# Side chains at an interface: a minibinder against a DUF3592 protein

The target, a DUF3592 domain-containing protein from Chitinophagaceae (possibly one domain of it): MPLVFTRRRIRHMTLHYWALVLLGAGWVVYAEGARYRDACISTEGVAHQLLVVRDGRAQRVRPLFRYVLAGDTLYSVAPNADQPPGTRVRLLVSRAHAWDIEVYDYRFWIARGFSSFPVLLFGGLLYTGLLLQARTVARREALLARYQEQEAFEEAEEE

The starting design, an 89-residue minibinder: GKKERRIFIKPFDDVSDEEFSKALDEFVDEFLEEIEKELEDEDISIEFSVQLVNKEKLEEYKKLYNLEEFTGKNGVKFYYFDSNKDKKQ

Computed backbone of the complex, before any changes:
Amino acid sequence: MPLVFTRRRIRHMTLHYWALVLLGAGWVVYAEGARYRDACISTEGVAHQLLVVRDGRAQRVRPLFRYVLAGDTLYSVAPNADQPPGTRVRLLVSRAHAWDIEVYDYRFWIARGFSSFPVLLFGGLLYTGLLLQARTVARREALLARYQEQEAFEEAEEE
Amino acid sequence: GKKERRIFIKPFDDVSDEEFSKALDEFVDEFLEEIEKELEDEDISIEFSVQLVNKEKLEEYKKLYNLEEFTGKNGVKFYYFDSNKDKKQ
Repeated sequence: MPLVFTRRRIRHMTLHYWALVLLGAGWVVYAEGARYRDACISTEGVAHQLLVVRDGRAQRVRPLFRYVLAGDTLYSVAPNADQPPGTRVRLLVSRAHAWDIEVYDYRFWIARGFSSFPVLLFGGLLYTGLLLQARTVARREALLARYQEQEAFEEAEEE
Repeated sequence: GKKERRIFIKPFDDVSDEEFSKALDEFVDEFLEEIEKELEDEDISIEFSVQLVNKEKLEEYKKLYNLEEFTGKNGVKFYYFDSNKDKKQ
């Protein structure tokens, strides 16, 4: 059978690619996030105060969370959080350093999912580009076949 | 960008929870202004933490880190260190 990629086959292959990439990316994100979550100490914290903190060249408003760990009361800033004062949240505290915290909610998963975006974008662009190149080659072959048929027809008319 | 994390330690001798909360709010206002004045590198991310500890834990931190002292306008003292610095040992 000829290796010709029809428009329907290209669409079907593209859908399978994206399905596999999404399943694989989802598995990696889940496995990494679950491993990190299970390695941390889970505790309840309360947003105490909003602070303006420096994040590179930008200033960002971040909550200062109050939590208790092994009898010690700690106040730490969590990244990627915006809870107003008084909000109770689940905190993941690093076992290496008690001041390294992260809020465990849906944003925890979104942040980890976002890390896979460049790979997915580049992979998708590369895959689609290869399929479009294959379609362009097939179209060029079809045009050459059409010209060959036209030449044969013109030769038959001369006799 | 560089990431700095300064850990502050407050011994909780003779300080009520409400008094500490007020002192913390005043400290945050004063300290953040002073930190902005100290920074010369524009590509630094700063996070900080405050720990309320007893004297035994304070002595443990003194053994592990080079603590510096900060005194707010209300006279409340904090000890701090940069968590990115190497331990003394």

The site spans the target's strands around His48–Asp55 and Asp72–Val77, with nearby loop residues including Gly56, Trp99 and Asp100. The binder's second strand pairs backbone to backbone with both stretches, while its first helix lies against target His48, Leu51 and Tyr75.

All structures and binding effects here are computational predictions, not experimental measurements. Each mutant is built from, and compared with, the best design so far, called the incumbent. Mutations always refer to the binder.

## 1. E40P

Binder Glu40 sits in the loop after the first helix and has no lasting contact with the target. Following E40P, the complex shows improved predicted binding, and the mutation is kept.

The Pro40 backbone hydrogen-bonds to target Arg54. Binder Leu32 also gains contact with target Val53, and binder Phe48 with target Leu64. Proline restricts backbone rotation, so it may hold the loop in a shape that suits Arg54.

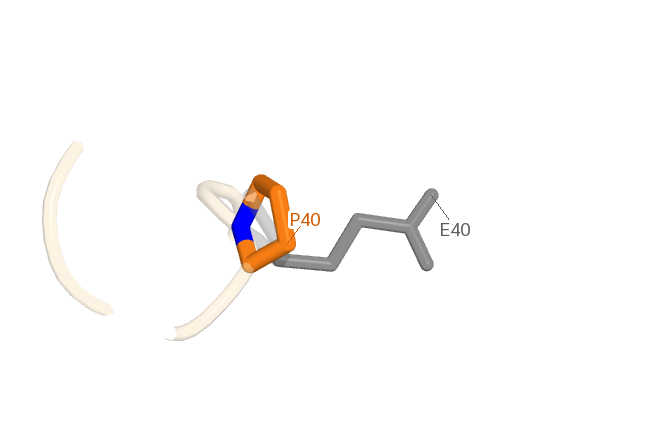
E40P, with no target residue near enough to draw; in close-ups the old side chain is gray, the new one orange and target residues blue. The close-ups each come from a single predicted structure, whose polar contacts are dashed; some don't hold up in repeat predictions, and the text doesn't count them.

## 2. L32F

Binder Leu32, in the first helix, rests against target Val53. L32F is flagged for a possible affinity loss and is not kept.

Phe32 reaches both Val53 and Arg54 of the target, but binder Asp25 switches from target His48 to Gln49, and binder Phe48 loses target Leu64. The larger ring may nudge the helix out of place.

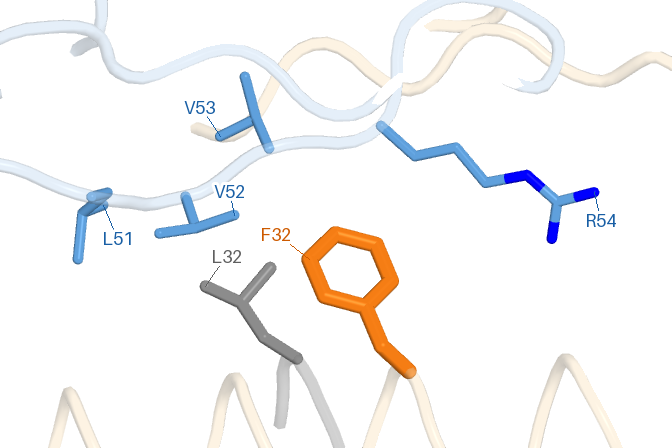
L32F beside target Leu51, Val52, Val53 and Arg54.

## 3. I44Q

Binder Ile44, in the second strand, makes a backbone hydrogen bond with target Gly56. The I44Q mutant should bind far less avidly than the incumbent, which stays.

No reliable bound arrangement emerges. Glutamine could make the same backbone bond, so the contacts do not explain this. Perhaps a hydrophobic side chain here supports the binder's own fold.

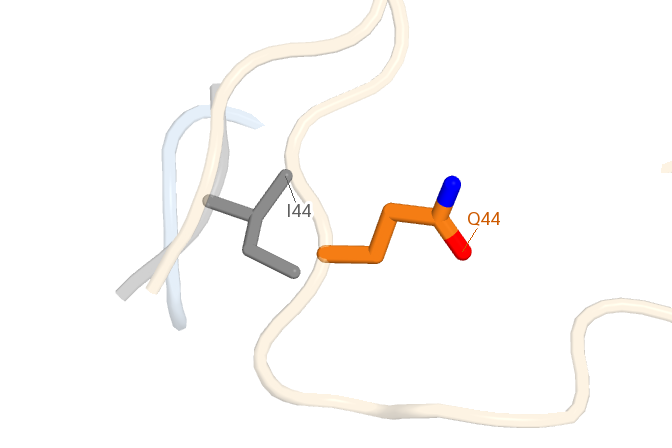
I44Q, with no target residue near enough to draw.

## 4. I44L

This mutation alters the same binder Ile44, paired with target Gly56. Given I44L, the mutant is expected to fall short of the incumbent and is set aside.

The backbone bond survives, but binder Leu32, Asp43 and Ser45 lose their packing against target Val53, Gly56 and Asp55, respectively. Leucine's different branching may subtly shift its neighbors.

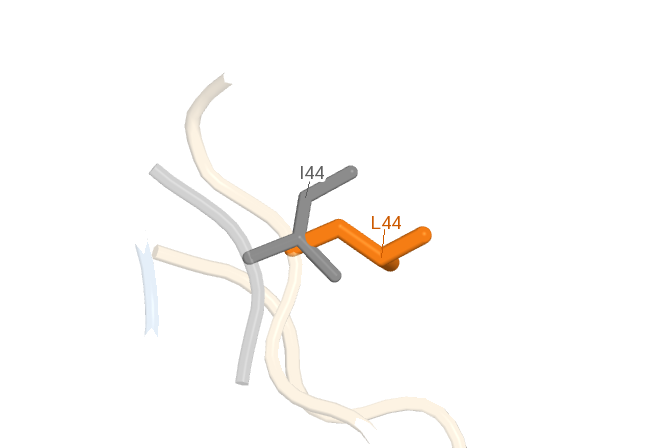
I44L, with no target residue close enough to appear.

## 5. P40Q + I44V + S45T + L52Y

Binder Pro40 and Ile44 bond through their backbones to target Arg54 and Gly56. Binder Ser45 hydrogen-bonds to target Asp55 and Gly56, and binder Leu52 pairs with target Thr73. Following these mutations, the complex shows impaired predicted binding, so the incumbent stays.

Those bonds persist, Val44 adds one to target Arg54, and Tyr52 reaches target Tyr75. However, the binder's first helix loses contacts with target His48, Val53 and Tyr75. Gains along the strand may come at the helix's expense.

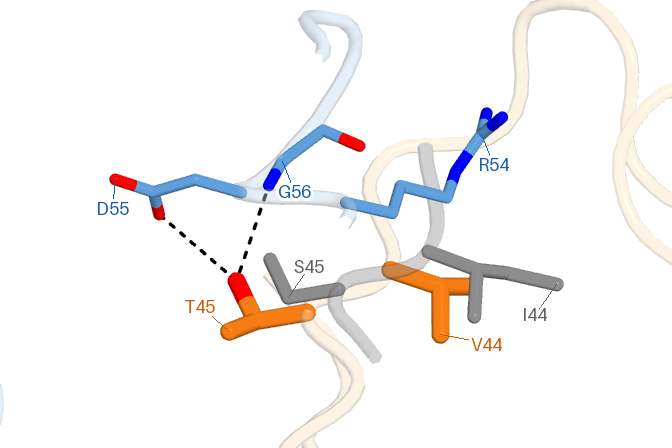
S45T and I44V beside target Arg54, Asp55 and Gly56.

## 6. I7K + D41Q + I46Y

Binder Ile7 lies against target Trp99, and binder Asp41 grazes target Arg54. Binder Ile46 meets Arg54 with both backbone and side chain. The combination is flagged for a possible large affinity loss and is dropped.

The mutant has no dependable docked structure. A charge beside Trp99 or a bulky ring beside Arg54 could be responsible, but the effects cannot be separated.

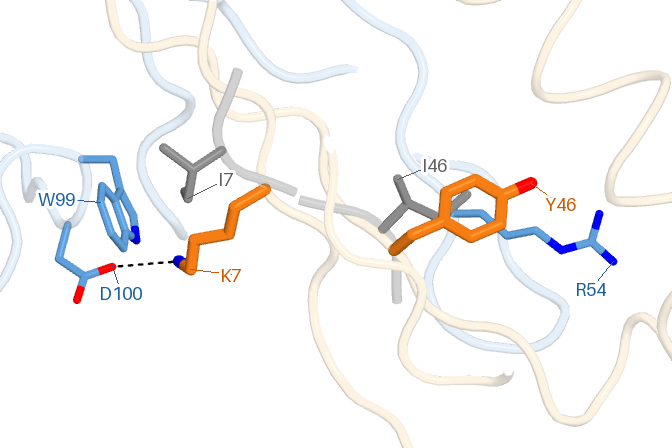
I46Y and I7K with target Arg54, Trp99 and Asp100.

## 7. P40G + I46R + F48L

Binder Pro40 and Ile46 both engage target Arg54, while binder Phe48 covers target Leu51, Leu64 and Val77. This mutant should bind less avidly than the incumbent and is not kept.

Gly40 loses its bond, Arg46 only brushes the target, and Leu48 retains packing with Leu51 alone. The salt bridge from binder Glu36 to target Arg54 also disappears. A looser loop, a positive charge near Arg54 and reduced hydrophobic cover may all contribute.

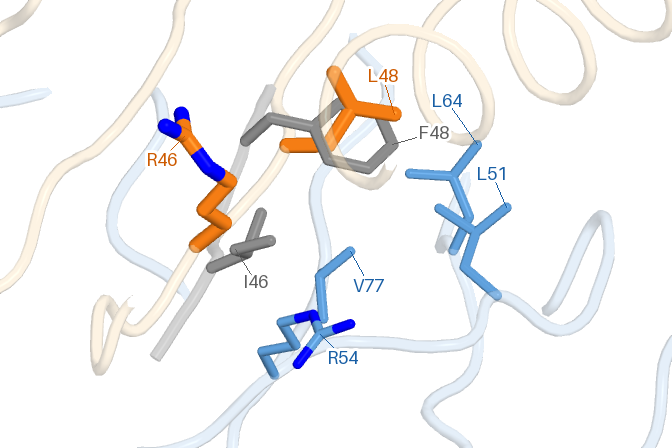
F48L and I46R with target Leu51, Arg54, Leu64 and Val77.

## 8. L32F + E36G + D43R + S45A

Binder Leu32 touches target Val53, binder Glu36 forms a salt bridge with target Arg54, and binder Asp43 and Ser45 contact the target's Asp55–Gly56 turn. Given these mutations, the mutant is expected to fall far short of the incumbent, which stays.

No convincing complex is obtained. L32F was already unfavorable alone, and removing acidic groups near Arg54 along with the serine hydroxyl plausibly adds to the cost.

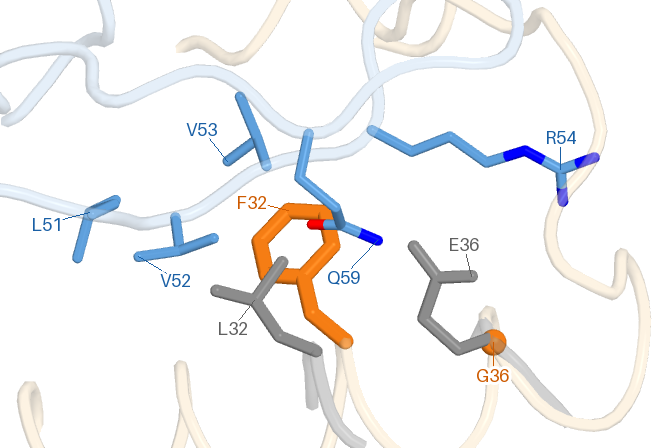
L32F and E36G, laid onto the incumbent's pose, with target Val52, Val53, Arg54 and Gln59.

## 9. R5T + F20Y + E36F + D43E

Binder Arg5 and Glu36 form salt bridges with target Asp100 and Arg54, respectively. Binder Phe20 touches target Tyr75, and binder Asp43 touches target Gly56. Following these mutations, predicted binding is impaired, and they are discarded.

Tyr20 keeps its contact, but Thr5 and Glu43 no longer hold the target. Phe36 lies against target Val53 and Arg54 without a complementary charge. The missing salt bridges are a likely cause, though neither is tested alone.

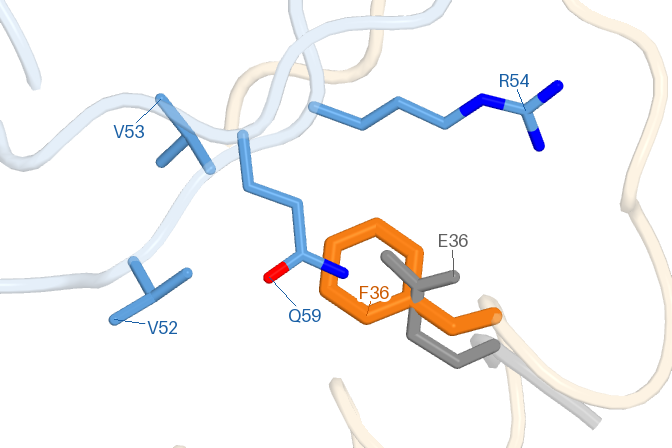
E36F beside target Val52, Val53, Arg54 and Gln59.

## 10. F12K + D14K + D25N + Q51E

Binder loop residues Phe12 and Asp14 have no persistent target contact. Binder Asp25 hydrogen-bonds to target His48, and binder Gln51 rests on target Leu74. The set is flagged for a possible affinity gain and becomes the incumbent.

Asn25 now bonds to target Gln49, binder Ser21 bonds to target His48 and Gln49, and Lys12 grazes target Gly71. Glu51 keeps Leu74 despite approaching the like-charged target Asp72. A few packing contacts vanish elsewhere. The helix's new polar bonds may outweigh these costs, but no single mutation can be credited.

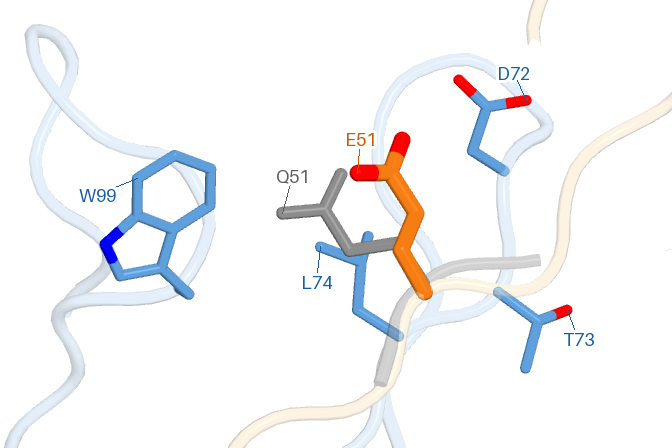
Q51E with target Asp72, Thr73, Leu74 and Trp99.

## 11. F20M + L52P + E68K

Binder Phe20 contacts target His48 and Tyr75. Binder Leu52 pairs with target Thr73 and also touches Tyr75, while binder Glu68 makes no regular contact. This mutant should bind far less avidly than the incumbent and is dropped.

Its placement on the target is uncertain. Proline is the main suspect, since it lacks a backbone NH and fits poorly into paired strands.

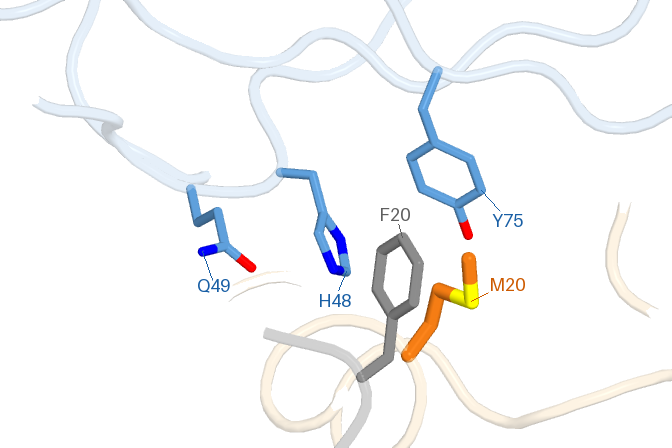
F20M beside target His48, Gln49 and Tyr75.

## 12. V50W

Binder Val50 pairs with the backbone of target Tyr75 and sits against that residue. Given V50W, the mutant is expected to fall far below the incumbent, which stays.

No trustworthy binding mode remains. Tryptophan is probably too large for this space and may force the paired strands apart.

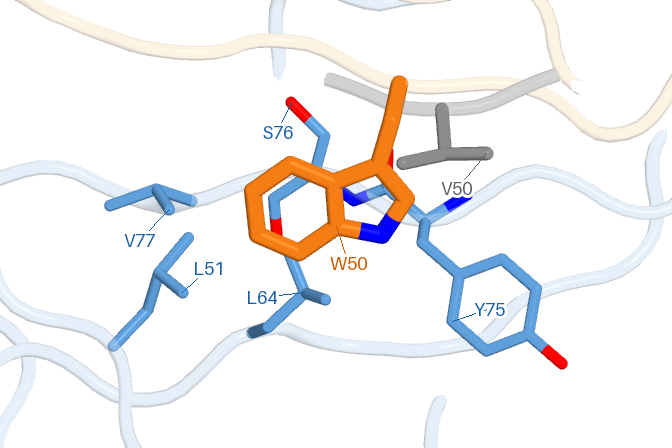
V50W, laid onto the incumbent's pose, with target Leu51, Leu64, Tyr75, Ser76 and Val77.

## 13. E47S + G72S + F78L

Binder Glu47 lightly touches target Val77, while binder Gly72 and Phe78 have no sustained target contact. Following these mutations, the complex shows improved predicted binding, and all three are carried forward.

Ser47 skims target Val53 and Val77, and the other two still make no steady contact. Binder Asp17, Phe20 and Asn25 actually lose interactions. The contacts do not explain the gain, which might arise within the binder's own sheet.

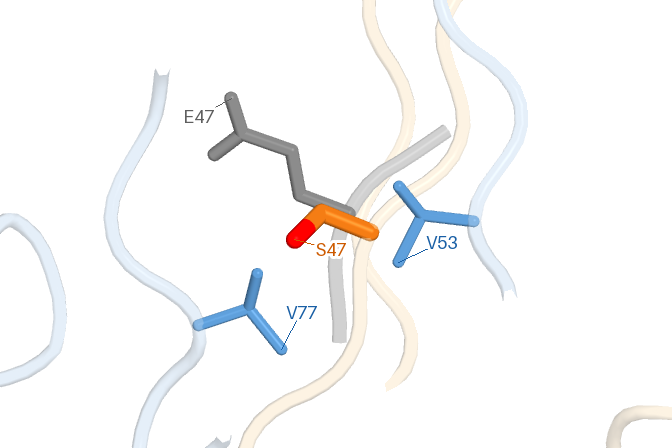
E47S beside target Val53 and Val77.

## 14. E36D + L39Y + S45D

Binder Glu36 forms a salt bridge with target Arg54, which also bonds to the backbone of binder Leu39. Binder Ser45 bonds to the backbone of target Gly56. The set is flagged as probably neutral for affinity, so the incumbent stays.

All these interactions survive, and Asp36 adds a bond to target Gln59. However, Asp45 sits near the like-charged target Asp55, and bonds from binder Ser21 to target His48 and binder Pro40 to target Arg54 disappear. Gains and losses may cancel.

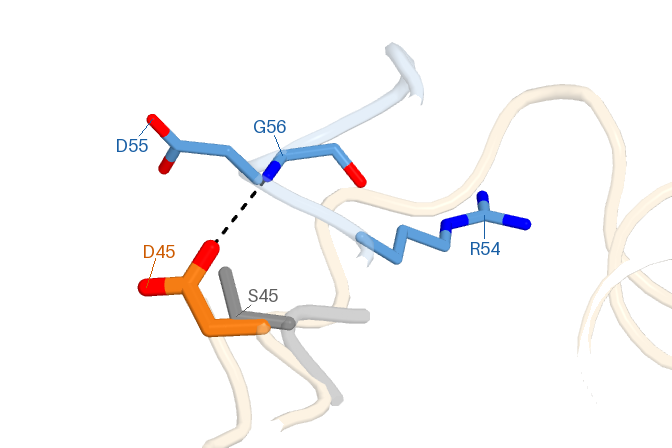
S45D beside target Arg54, Asp55 and Gly56.

## 15. I44L + S45D + I46V

Binder Ile44 and Ile46 bond through their backbones to target Arg54, and binder Ser45 bonds to target Gly56. This mutant should bind about as avidly as the incumbent and does not replace it.

The bonds remain, Val46 still lies against Arg54, and Leu44 adds pairing with Gly56, perhaps offsetting Asp45's proximity to target Asp55. I44L was unfavorable alone in an earlier background, so its effect seems to depend on context.

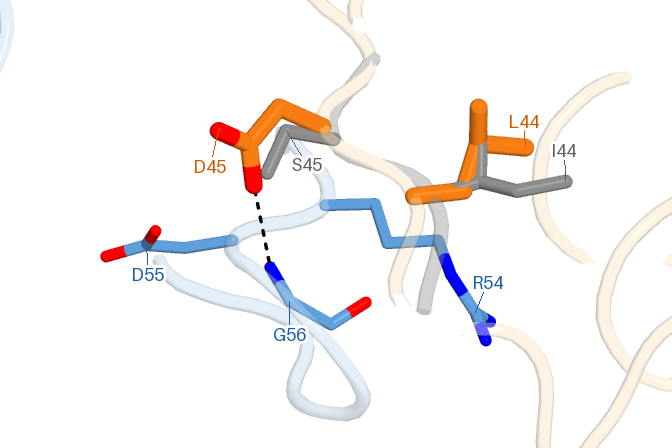
S45D and I44L beside target Arg54, Asp55 and Gly56.

## 16. S21E + I44T + S83M

Binder Ser21 hydrogen-bonds to target His48 and Gln49, the binder Ile44 backbone bonds to target Arg54, and binder Ser83 touches target Trp99. Given these mutations, the mutant is expected to trail the incumbent by a wide margin and is discarded.

No credible complex results. Glutamate may be too long for serine's bonds, and the polar Thr44 recalls I44Q, but neither is isolated here.

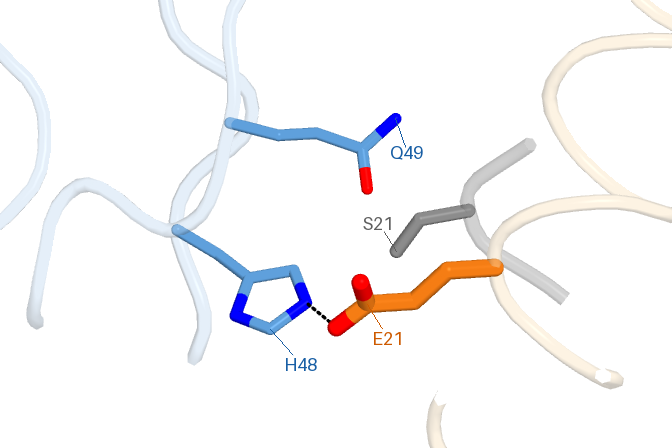
S21E beside target His48 and Gln49.

## 17. L24I + I46D + V50L + S83F

Binder Leu24, Ile46, Val50 and Ser83 lie against target Leu51, Arg54, Tyr75 and Trp99, respectively. Following these mutations, predicted binding is severely impaired, and the incumbent stays.

The binder cannot be placed with confidence. Although Asp46 could complement Arg54's charge, aspartate is a poor strand former and removes hydrophobic surface. The larger residues at 50 and 83 may also crowd the interface.

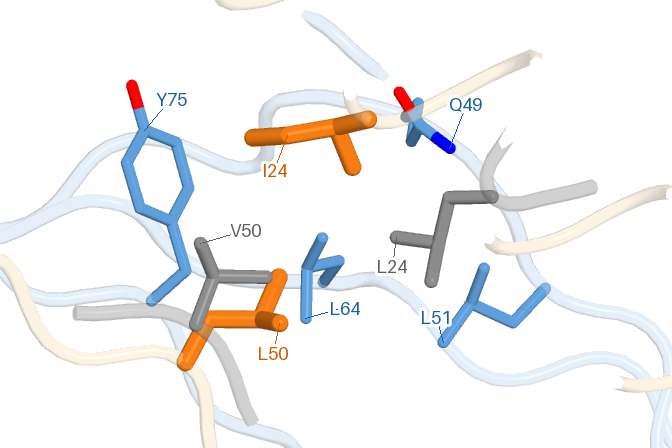
V50L and L24I with target Gln49, Leu51, Leu64 and Tyr75.

## 18. L24F + D41Q + V50A

Binder Leu24 touches target Leu51, the binder Asp41 backbone bonds to target Arg57, and binder Val50 pairs with target Tyr75. The combination is flagged for a possible affinity loss and is not kept.

These contacts persist, Phe24 reaches target Leu64, and binder Asp17 gains a salt bridge with target Arg66. Yet binder Phe48 loses its backbone pairing with target Val77, and binder Val28 leaves target Val52. Redistributing bulk may disturb the strand pairing more than the new contacts repay.

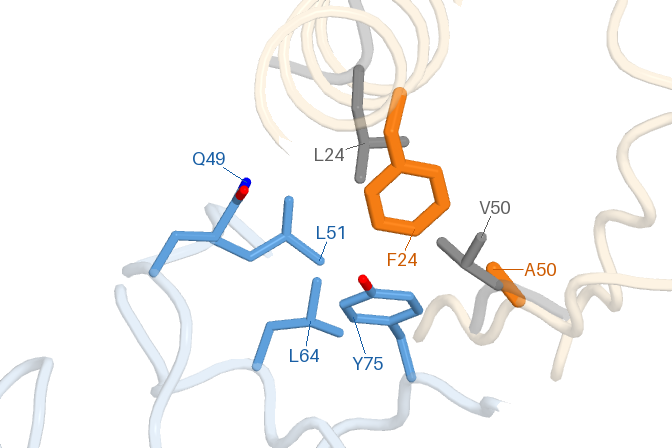
V50A and L24F with target Gln49, Leu51, Leu64 and Tyr75.

## The resulting design

Mutant 13 is the best overall, with a confidently modelled interface and far better predicted binding than the start. It carries F12K + D14K + D25N + E40P + E47S + Q51E + G72S + F78L.

Its sequence: GKKERRIFIKPKDKVSDEEFSKALNEFVDEFLEEIEKELPDEDISISFSVELVNKEKLEEYKKLYNLEEFTSKNGVKLYYFDSNKDKKQ

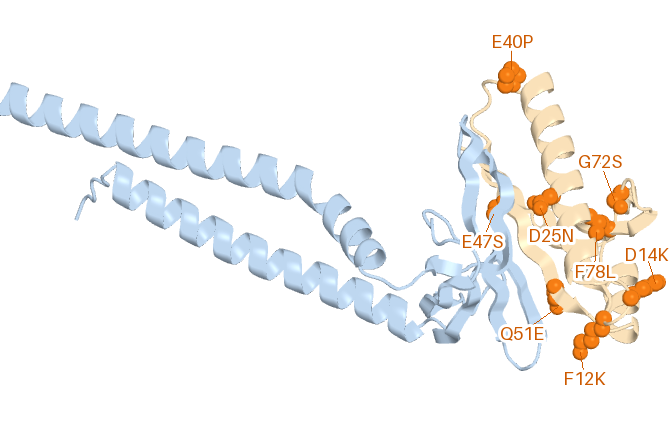
The final complex, with the target pale blue, the binder pale orange and side chains that differ from the start as orange spheres.

## What this target wants from a binder

The predictions favor a binder strand whose backbone at 46, 48, 50 and 52 pairs with target Arg54, Val77, Tyr75 and Thr73. Its preferred side chains are hydrophobic and well fitted: isoleucine or possibly valine at 46, phenylalanine at 48, valine at 50 and leucine at 52. Isoleucine is also favored at binder position 44.

Target Arg54 is the hub, met by an acidic residue at binder position 36 and by the backbone of the following loop, where Pro40 is favored. The binder's helix supplies Leu24, Val28 and Leu32 to the target's Leu51–Val53 patch, and a small polar Ser21 to target His48 and Gln49. Binder Arg5 complements target Asp100, while binder Ile7 and Ser83 flank target Trp99. Many of these preferences rest on retained contacts and combined mutations, so they are tentative.

The clearest predicted penalties come from tryptophan at binder position 50, glutamine at 44 and, less severely, phenylalanine at 32. The combined mutants also argue against charged or bulky residues at 46, proline at 52 and removing the salt bridges. Throughout, the predictions favor preserving the fit of the paired strands over simply adding contacts.